# Substitutions in a minibinder against ribosomal protein uL11m

The starting design, a 75-residue minibinder, lay with its first helix against a mainly helical surface of the large ribosomal subunit protein uL11m from Peronosporaceae. All structures and binding outcomes described here were computed, and none was measured.

Target sequence: MSVAVKGVVRLRVLAGKASPSPAIGQALGPLGVNMMEFCKAFNDRTSKMVENIPVPVVLTAYTDRTFNFATKTPPASWFLKKAAGISSGSSTPGQAVVGSVSLRQIYEIAKVKQQDEMVDYIDLQSICKTLIGSAKSMGLDVVP

Starting binder sequence: DYYLSEEDRLILRLAKLDAEDTGKPFDIDMKVRRKDGKILPVRLIGRIIGERENRPLFLIRIFFPDGEVEEEVVQ

In silico complex, binder last:
């Protein structure tokens, strides 16, 4: 007795801060997913996380109006901004848009990013190369 | 007494690495979770005070919103 997939939607939701909104409604409404039920489940799952961390979500809706969702690690840019803020000595590291990140810092971010289900089969060196590219496109100096 | 999310543990590791590379103390804000689930904003000021087993030892001073200060030595 398998249930067919009705659709897949990708969202970014701040940890612990999901609430019904026009954006979530527009994404979930066509799929018949209960918006309040999703928000409660997401907030419960992210309750141990610090608020205001953006969490990528992949939600799969089924034809019987049930749903399943997976949360991913925060975007690489979020971590790279935090690292750049640390190196600049900012009291609010996540707000820095220029600065530097070290290769060792990039390697630690890559280890965390590797936890994502769709990324866990990719070796760390490849993830690091992607992160280096992201850092450079953000204007960050990558130092050894 | 306190729990850090996986994301905040990574941020602390990044700060430690920066201190190792630059020799400068780090000064970061983050939020910690108590056993009762309450989230507290804290300020962490840390510096290298030595080395053990070829790994740096950090002295981390933790500033709580009620004015309490705690110190921990960690690697």
């Amino acid at each position: 007795m398998s249930v067919a997939v009705k659709g897949v939607v990708r969202l970014r939701v701040l940890a612990g801060k999901a609430s019904p909104s026009p954006a979530i409604g527009q994404a979930l409404g066509p799929l018949g997913v209960n918006m309040m039920e999703f928000c409660k489940a997401f907030n419960d799952r992210t309750s141990k996380m610090v608020e205001n961390i953006p969490v990528p979500v992949v939600l799969t809706a089924y034809t019987d109006r049930t749903f399943n969702f997976a949360t991913k690690t925060p975007p690489a840019s979020w971590f790279l901004k935090k690292a750049a803020g640390i190196s600049s000595g900012s009291s609010t590291p996540g707000q820095a848009v220029v600065g530097s990140v070290s290769l060792r810092q990039i390697y630690e971010i890559a280890k965390v990013k590797q936890q994502d289900e769709m990324v866990d089969y990719i070796d760390l060196q490849s993830i690091c190369k992607t992160l280096i590219g992201s850092a450079k496109s953000m204007g960050l100096d990558v130092v050894p | 007494d306190y729990y850090l999310s996986e994301e905040d543990r990574l941020i602390l590791r990044l700060a430690k690495l920066d201190a190792e590379d630059t020799g400068k103390p780090f000064d970061i804000d983050m939020k910690v979770r108590r056993k009762d689930g309450k989230i507290l904003p804290v300020r962490l000021i840390g510096r290298i005070i030595g080395e053990r087993e070829n790994r740096p030892l950090f002295l981390i001073r933790i500033f709580f919103p009620d004015g309490e200060v705690e110190e921990e030595v960690v690697q």

Along the binder's first helix, Leu10, Ile11, Leu14 and Ala15 covered a largely hydrophobic target patch comprising Phe79, Ala83, Ile86, Ile109 and Val112, while Leu17 rested on target Arg104 and Gln105. Binder Arg13 formed a salt bridge with target Glu108, and binder Glu20 and Asp21 paired with target Arg104. From the first strand, binder Lys31 and Arg33 reached the target loop spanning Ser47 to Val50.

Each mutant carried two binder substitutions and was compared with the parent sequence, meaning the best design up to that point.

## 1. Ile11Ala and Asp29Glu

With Ile11Ala and Asp29Glu, predicted binding deteriorated sharply versus the parent sequence, and the mutant could not be placed reliably. Binder Ile11 had packed against target Phe79 and Lys82, whereas Asp29, in the first strand, had no persistent target contact. Shortening isoleucine to alanine probably removed useful hydrophobic packing, although the substitutions were not separated.

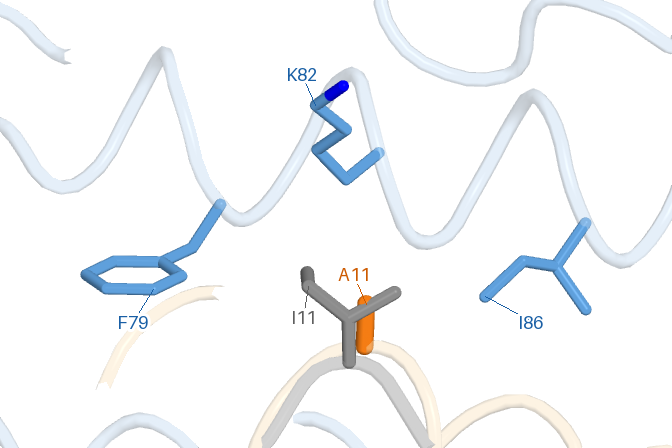
Ile11Ala overlaid on the parent pose near target Phe79, Lys82 and Ile86, with the old side chain gray, the new one orange and target residues blue. The close-ups each come from a single predicted structure, whose polar contacts are dashed; a bond that most other predictions lack is treated as absent in the text.

## 2. Arg13Gln and Leu14Lys

When Arg13Gln and Leu14Lys were made, the binder was predicted to bind much worse, with no dependable pose. Glutamine lacked the charge that had paired Arg13 with target Glu108. Binder Leu14 had nestled among target Ala83, Gln105 and Ile109, its backbone hydrogen-bonded to Gln105, and a charged lysine was probably ill suited to that mostly nonpolar site.

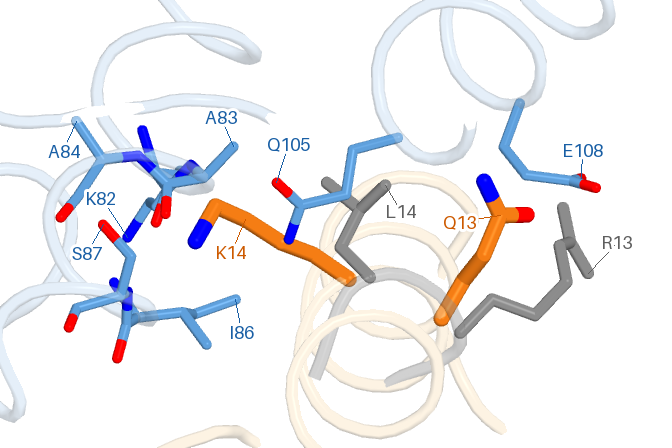
Leu14Lys and Arg13Gln overlaid on the parent pose near target Ala83, Ile86, Gln105 and Glu108.

## 3. Asp8Met and Ile39Phe

Following Asp8Met and Ile39Phe, the complex showed greatly improved predicted binding, and this mutant became the parent sequence. In the binder's helix, Asp8 had only grazed target Val50, but methionine packed against it. In the second strand, Ile39 had made no lasting contact, whereas phenylalanine lay across target Lys48, Met49 and Val50. Binder Glu7 also reached target Met49. Both new side chains plausibly helped by covering the loop's nonpolar surface.

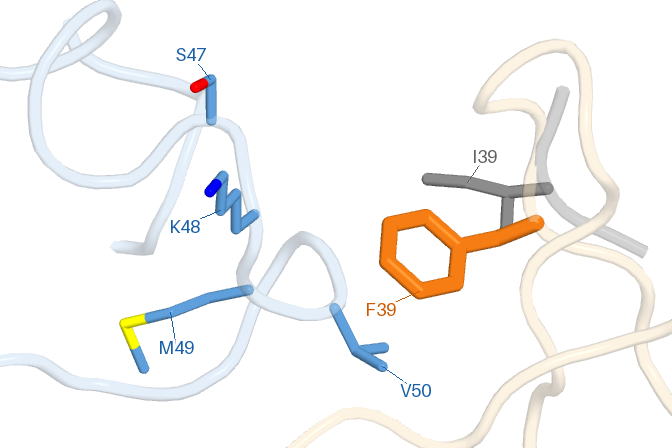
Ile39Phe beside target Ser47, Lys48, Met49 and Val50.

## 4. Ile28Leu and Phe39Ile

Ile28Leu with Phe39Ile lowered predicted binding relative to the parent sequence. Position 28, in the binder's first strand, touched target Ile86 with either side chain. Isoleucine at 39 retained target Val50 but lost Lys48 and Met49, although binder Arg33 gained a hydrogen bond to the Met49 backbone. Reduced coverage of the loop was the likelier cause.

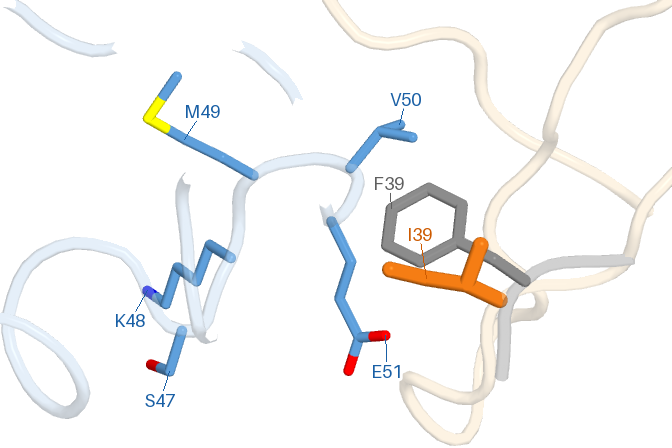
Phe39Ile beside the target residues from Ser47 to Glu51.

## 5. Leu10Glu and Phe39Ile

Once Leu10Glu and Phe39Ile were introduced, the binder was expected to bind far worse, and its placement became uncertain. Binder Leu10 had packed against target Phe79, Glu108, Ile109 and Val112. Glutamate would put a negative charge among hydrophobic groups and beside another acid. Because the previous mutant also carried Phe39Ile and suffered less, Leu10Glu probably accounted for the extra damage.

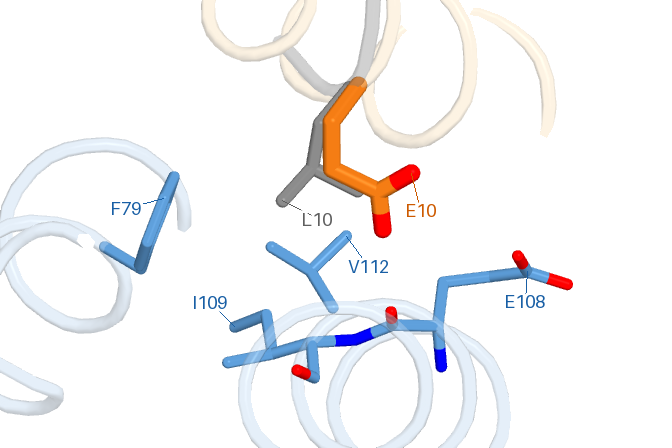
Leu10Glu overlaid on the parent pose near target Phe79, Glu108, Ile109 and Val112.

## 6. Glu7Asp and Lys31Ser

After Glu7Asp and Lys31Ser, the modelled complex showed impaired binding. Binder Glu7, early in the helix, had packed against target Met49 and Ile53, while the shorter aspartate touched Pro74 instead. Serine at 31 still met target Val50. Both substitutions removed methylene groups, suggesting that the nonpolar stems of these charged residues had supplied useful packing.

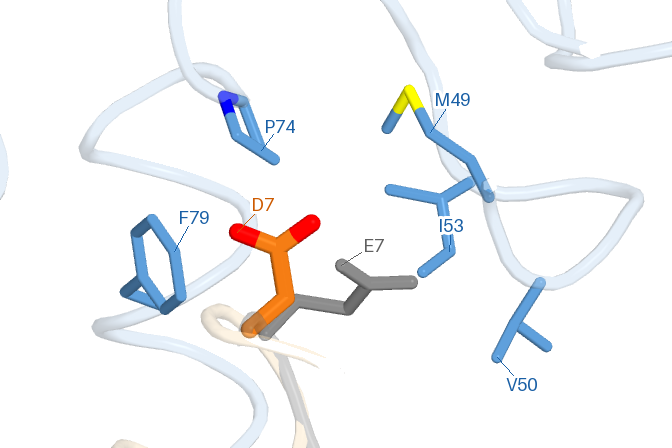
Glu7Asp near target Met49, Val50, Ile53, Pro74 and Phe79.

## 7. Met8Gln and Asp27Trp

With Met8Gln and Asp27Trp, computed binding fell far below that of the parent sequence. Glutamine still contacted target Val50, and position 27, in the first strand, had no regular target partner before or after. However, binder Glu7 exchanged target Met49 and Ile53 for Phe79, and binder Lys31 lost Val50. A polar residue at 8 may have seated the loop less well, though an indirect effect of the tryptophan remained possible.

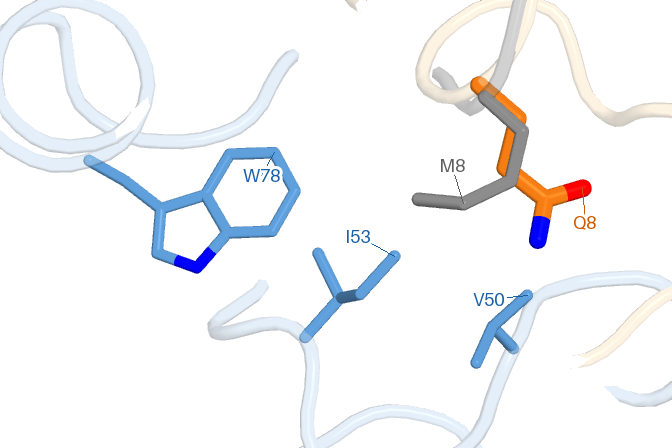
Met8Gln near target Val50, Ile53 and Trp78.

## 8. Glu7Phe and Leu17Trp

When Glu7Phe and Leu17Trp were made, the binder was predicted to bind considerably worse, and no reliable pose emerged. Binder Glu7 had lain against target Met49 and Ile53, and Leu17 against target Arg104 and Gln105. Bulky, rigid rings at these separate points along the helix may have kept it from lying flat, but either substitution could have been responsible.

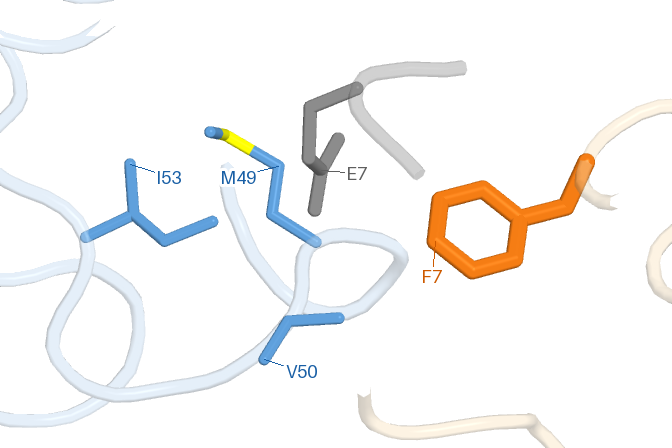
Glu7Phe overlaid on the parent pose near target Met49, Val50 and Ile53.

## 9. Met30Leu and Val73Glu

Following Met30Leu and Val73Glu, the complex showed improved predicted binding, and the mutant was carried forward as the parent sequence. Neither position, in the binder's first and fourth strands respectively, contacted the target consistently before or after. The contacts therefore did not explain the gain, which may have arisen within the binder's own fold.

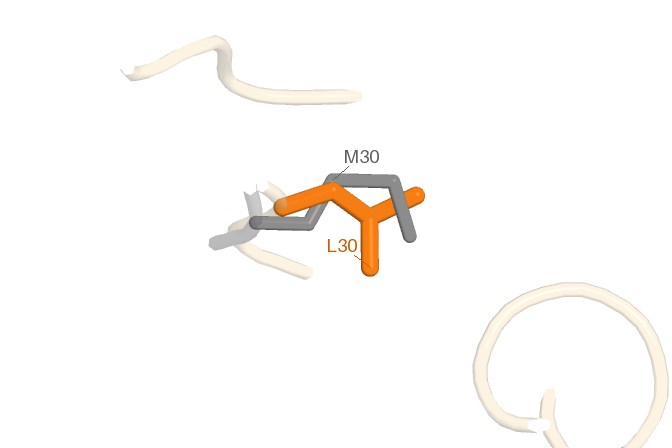
Met30Leu, with no target residue near enough to be drawn.

## 10. Leu14Glu and Leu17Lys

Leu14Glu with Leu17Lys severely reduced predicted binding versus the parent sequence and left the pose undetermined. Both leucines had faced the target from neighboring turns of the helix. Glutamate at 14 would bury a charge near target Ala83 and Ile109, while lysine at 17 would approach the like-charged target Arg104. Either could have disfavored the complex.

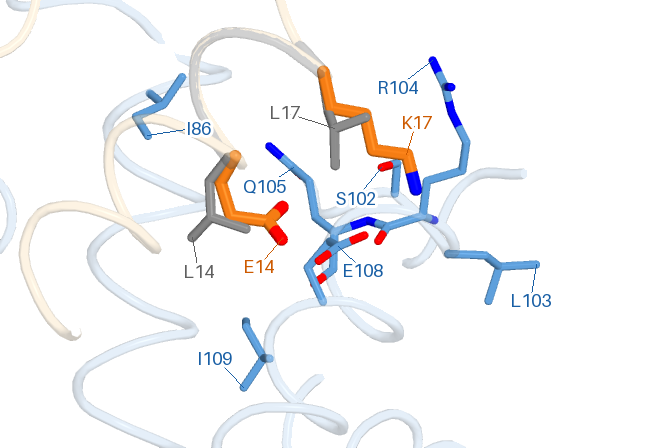
Leu14Glu and Leu17Lys overlaid on the parent pose near target Ile86, Arg104, Gln105 and Ile109.

## 11. Leu17Met and Glu20Leu

With Leu17Met and Glu20Leu in place, the binder was expected to bind much worse. Methionine kept target Arg104 but lost Gln105, and leucine at 20 merely brushed Arg104, where glutamate had formed a salt bridge. Binder Arg13 also stopped packing against target Glu108. A new hydrogen bond from binder Asp21 to target Ser102 apparently did not offset these losses.

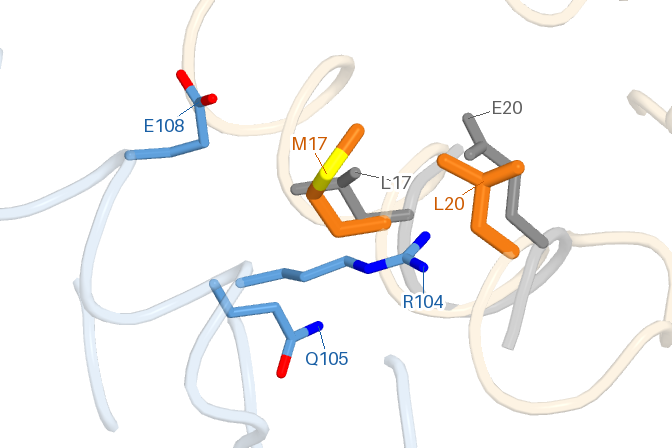
Leu17Met and Glu20Leu near target Arg104, Gln105 and Glu108.

## 12. Arg13Glu and Leu17Phe

After Arg13Glu and Leu17Phe, the complex showed strongly impaired predicted binding and lacked a trustworthy pose. Reversing the charge at binder position 13 would turn attraction to target Glu108 into repulsion. Phenylalanine at 17 may also have fitted poorly against target Arg104 and Gln105, as suspected for tryptophan.

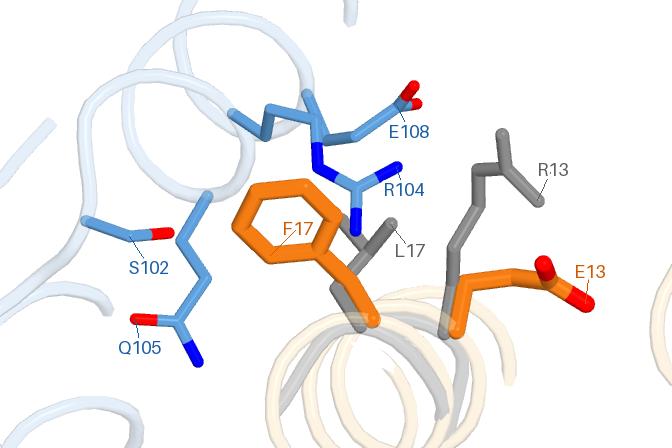
Leu17Phe and Arg13Glu overlaid on the parent pose near target Arg104, Gln105 and Glu108.

## 13. Leu14Trp and Arg33Glu

With Leu14Trp and Arg33Glu, computed binding dropped steeply from that of the parent sequence, and the binder could not be positioned with confidence. Tryptophan was probably too large for the space that Leu14 had filled among target Ala83, Gln105 and Ile109. Binder Arg33 had packed against target Lys48, and although glutamate could in principle pair with that lysine, its separate effect was unknown.

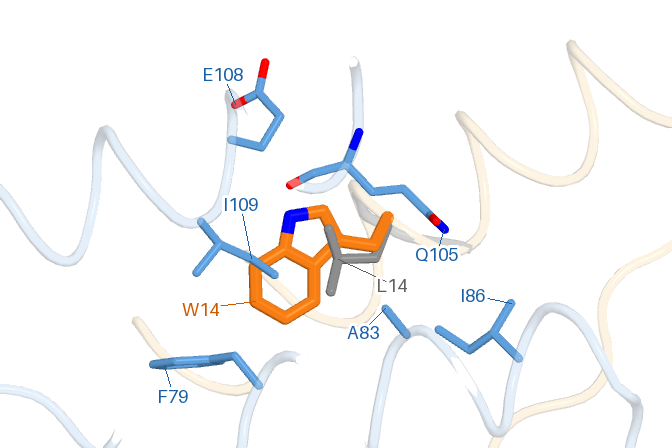
Leu14Trp overlaid on the parent pose near target Phe79, Ala83, Gln105 and Ile109.

## 14. Leu10Met and Arg13Asn

When Leu10Met and Arg13Asn were made, the binder was predicted to bind worse. Methionine preserved packing with target Phe79, Glu108 and Val112 but not Ile109. The short, neutral asparagine lost target Glu108 altogether, including the salt bridge. Binder Glu7, Leu17 and Asp21 gained contacts with target Trp78, Glu108 and Ser102, respectively, which seemingly did not compensate.

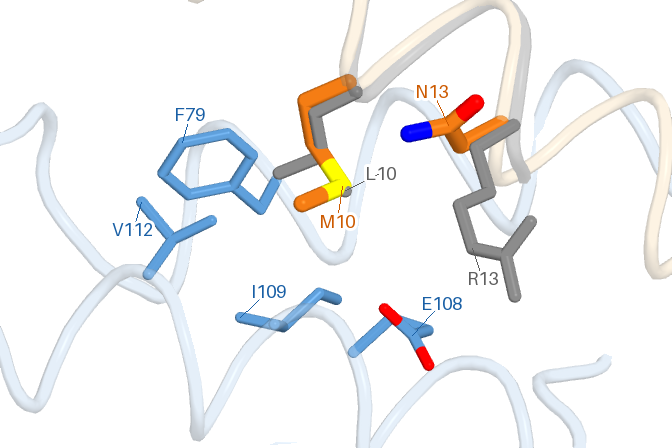
Leu10Met and Arg13Asn near target Phe79, Glu108, Ile109 and Val112.

## 15. Glu7Leu and Arg13Tyr

Following Glu7Leu and Arg13Tyr, the complex showed heavily impaired predicted binding, with no credible pose. In this parent sequence, binder Glu7 had packed against target Ile53 and Pro74. Leucine might have suited those nonpolar neighbors, but tyrosine at 13 could not form the salt bridge with target Glu108. The individual contributions remained unresolved.

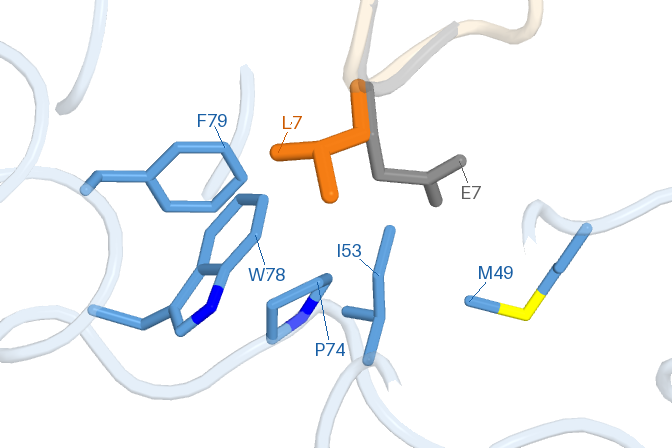
Glu7Leu overlaid on the parent pose near target Met49, Ile53, Pro74 and Trp78.

## 16. Arg13Lys and Phe39Ile

Arg13Lys with Phe39Ile weakened predicted binding relative to the parent sequence. Lysine kept the positive charge and still packed against target Glu108, yet formed no salt bridge, suggesting that arginine's reach and geometry mattered. Isoleucine at 39 only skimmed target Met49, where phenylalanine had covered Lys48 through Val50.

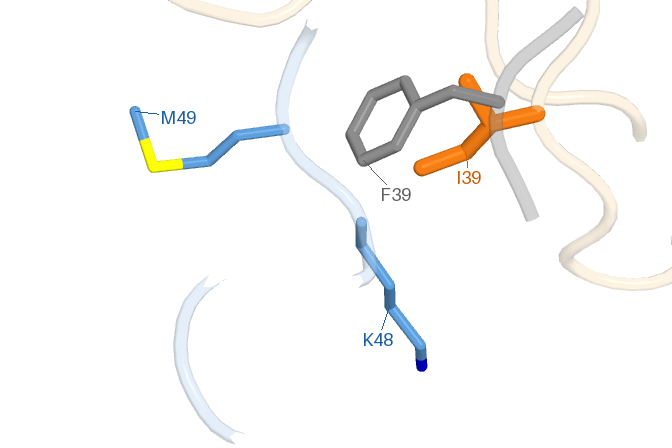
Phe39Ile near target Lys48 and Met49, with the parent binder overlaid on the mutant's pose.

## 17. Leu17His and Asp18Asn

Once Leu17His and Asp18Asn were introduced, the binder was expected to bind far worse. Histidine hydrogen-bonded to target Arg104 and packed against it and Glu108, but lost Gln105. Asparagine at 18 retained the contact with target Ile86. Binder Leu14 gained packing on target Glu108 as binder Arg13 lost it. As in the Leu17Met mutant, poorer contact with Gln105 and Glu108 by these residues at 17 and 13 may have contributed.

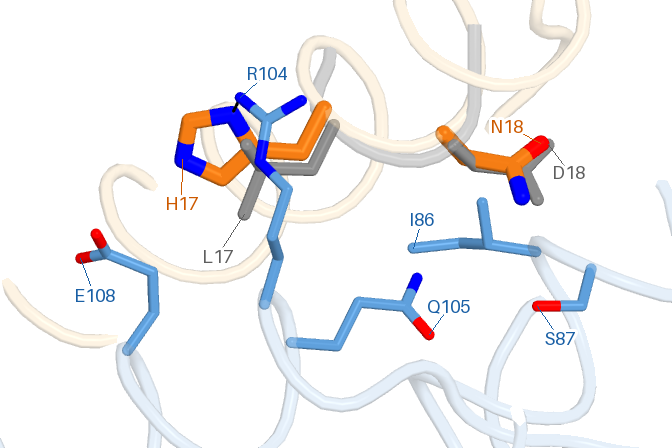
Leu17His and Asp18Asn near target Ile86, Ser87, Arg104, Gln105 and Glu108.

## 18. Met8Glu and Leu14Ile

After Met8Glu and Leu14Ile, the modelled complex showed greatly impaired binding. Glutamate still touched target Val50, and isoleucine kept leucine's packing on target Ala83, Gln105 and Ile109, along with the backbone hydrogen bond. The unchanged partners offered no explanation. A charge beside Val50, or the lower helix propensity of β-branched isoleucine, could have been the cause.

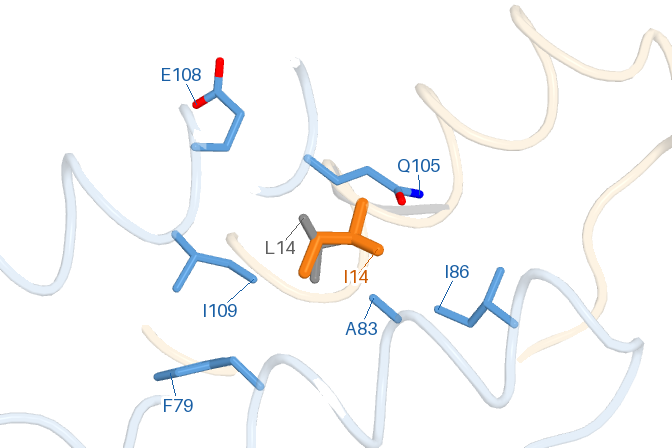
Leu14Ile near target Phe79, Ala83, Ile86, Gln105 and Ile109.

## The best design and what the target favored

The best design was mutant 9, which carried Asp8Met, Met30Leu, Ile39Phe and Val73Glu. It was predicted to bind far better than the starting design, through a confidently modelled interface.

Final binder sequence: DYYLSEEMRLILRLAKLDAEDTGKPFDIDLKVRRKDGKFLPVRLIGRIIGERENRPLFLIRIFFPDGEVEEEEVQ

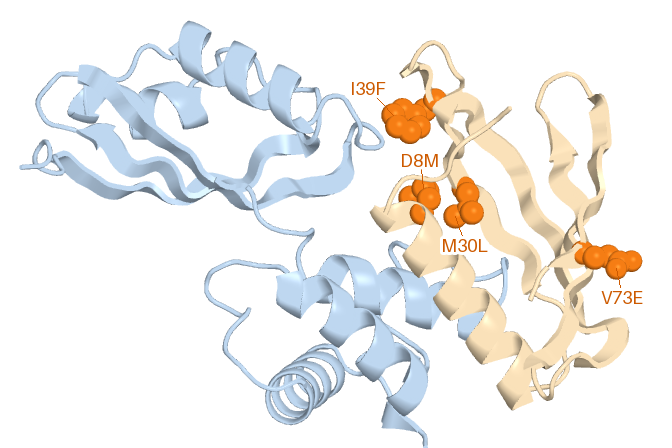
The final complex, with the target pale blue, the binder pale orange and side chains that differ from the start as orange spheres.

The predictions favored a binder helix with a closely fitting aliphatic face: Leu10 against target Phe79, Ile109 and Val112, Ile11 against target Trp78 and Lys82, Leu14 between target Ala83 and Ile109, and Leu17 against target Arg104 and Gln105. Around this face, they favored arginine at 13 opposite target Glu108, acids at 20 and 21 opposite target Arg104, and glutamate at 7 beside target Ile53 and Pro74. At the target loop from Lys48 to Val50, they favored extended hydrophobic side chains, namely methionine at 8 and phenylalanine at 39.

Because substitutions came in pairs, preferences at single positions remained inferences. Taken together, the predictions argued against charges at 10, 14 or 17, rings at 14 or 17, polar residues at 8, smaller side chains at 11 or 39, and loss of the salt bridges. Even conservative replacements of the helix leucines appeared only in mutants with weaker predicted binding, so the target seemed to favor leucine's particular shape as well as its hydrophobicity.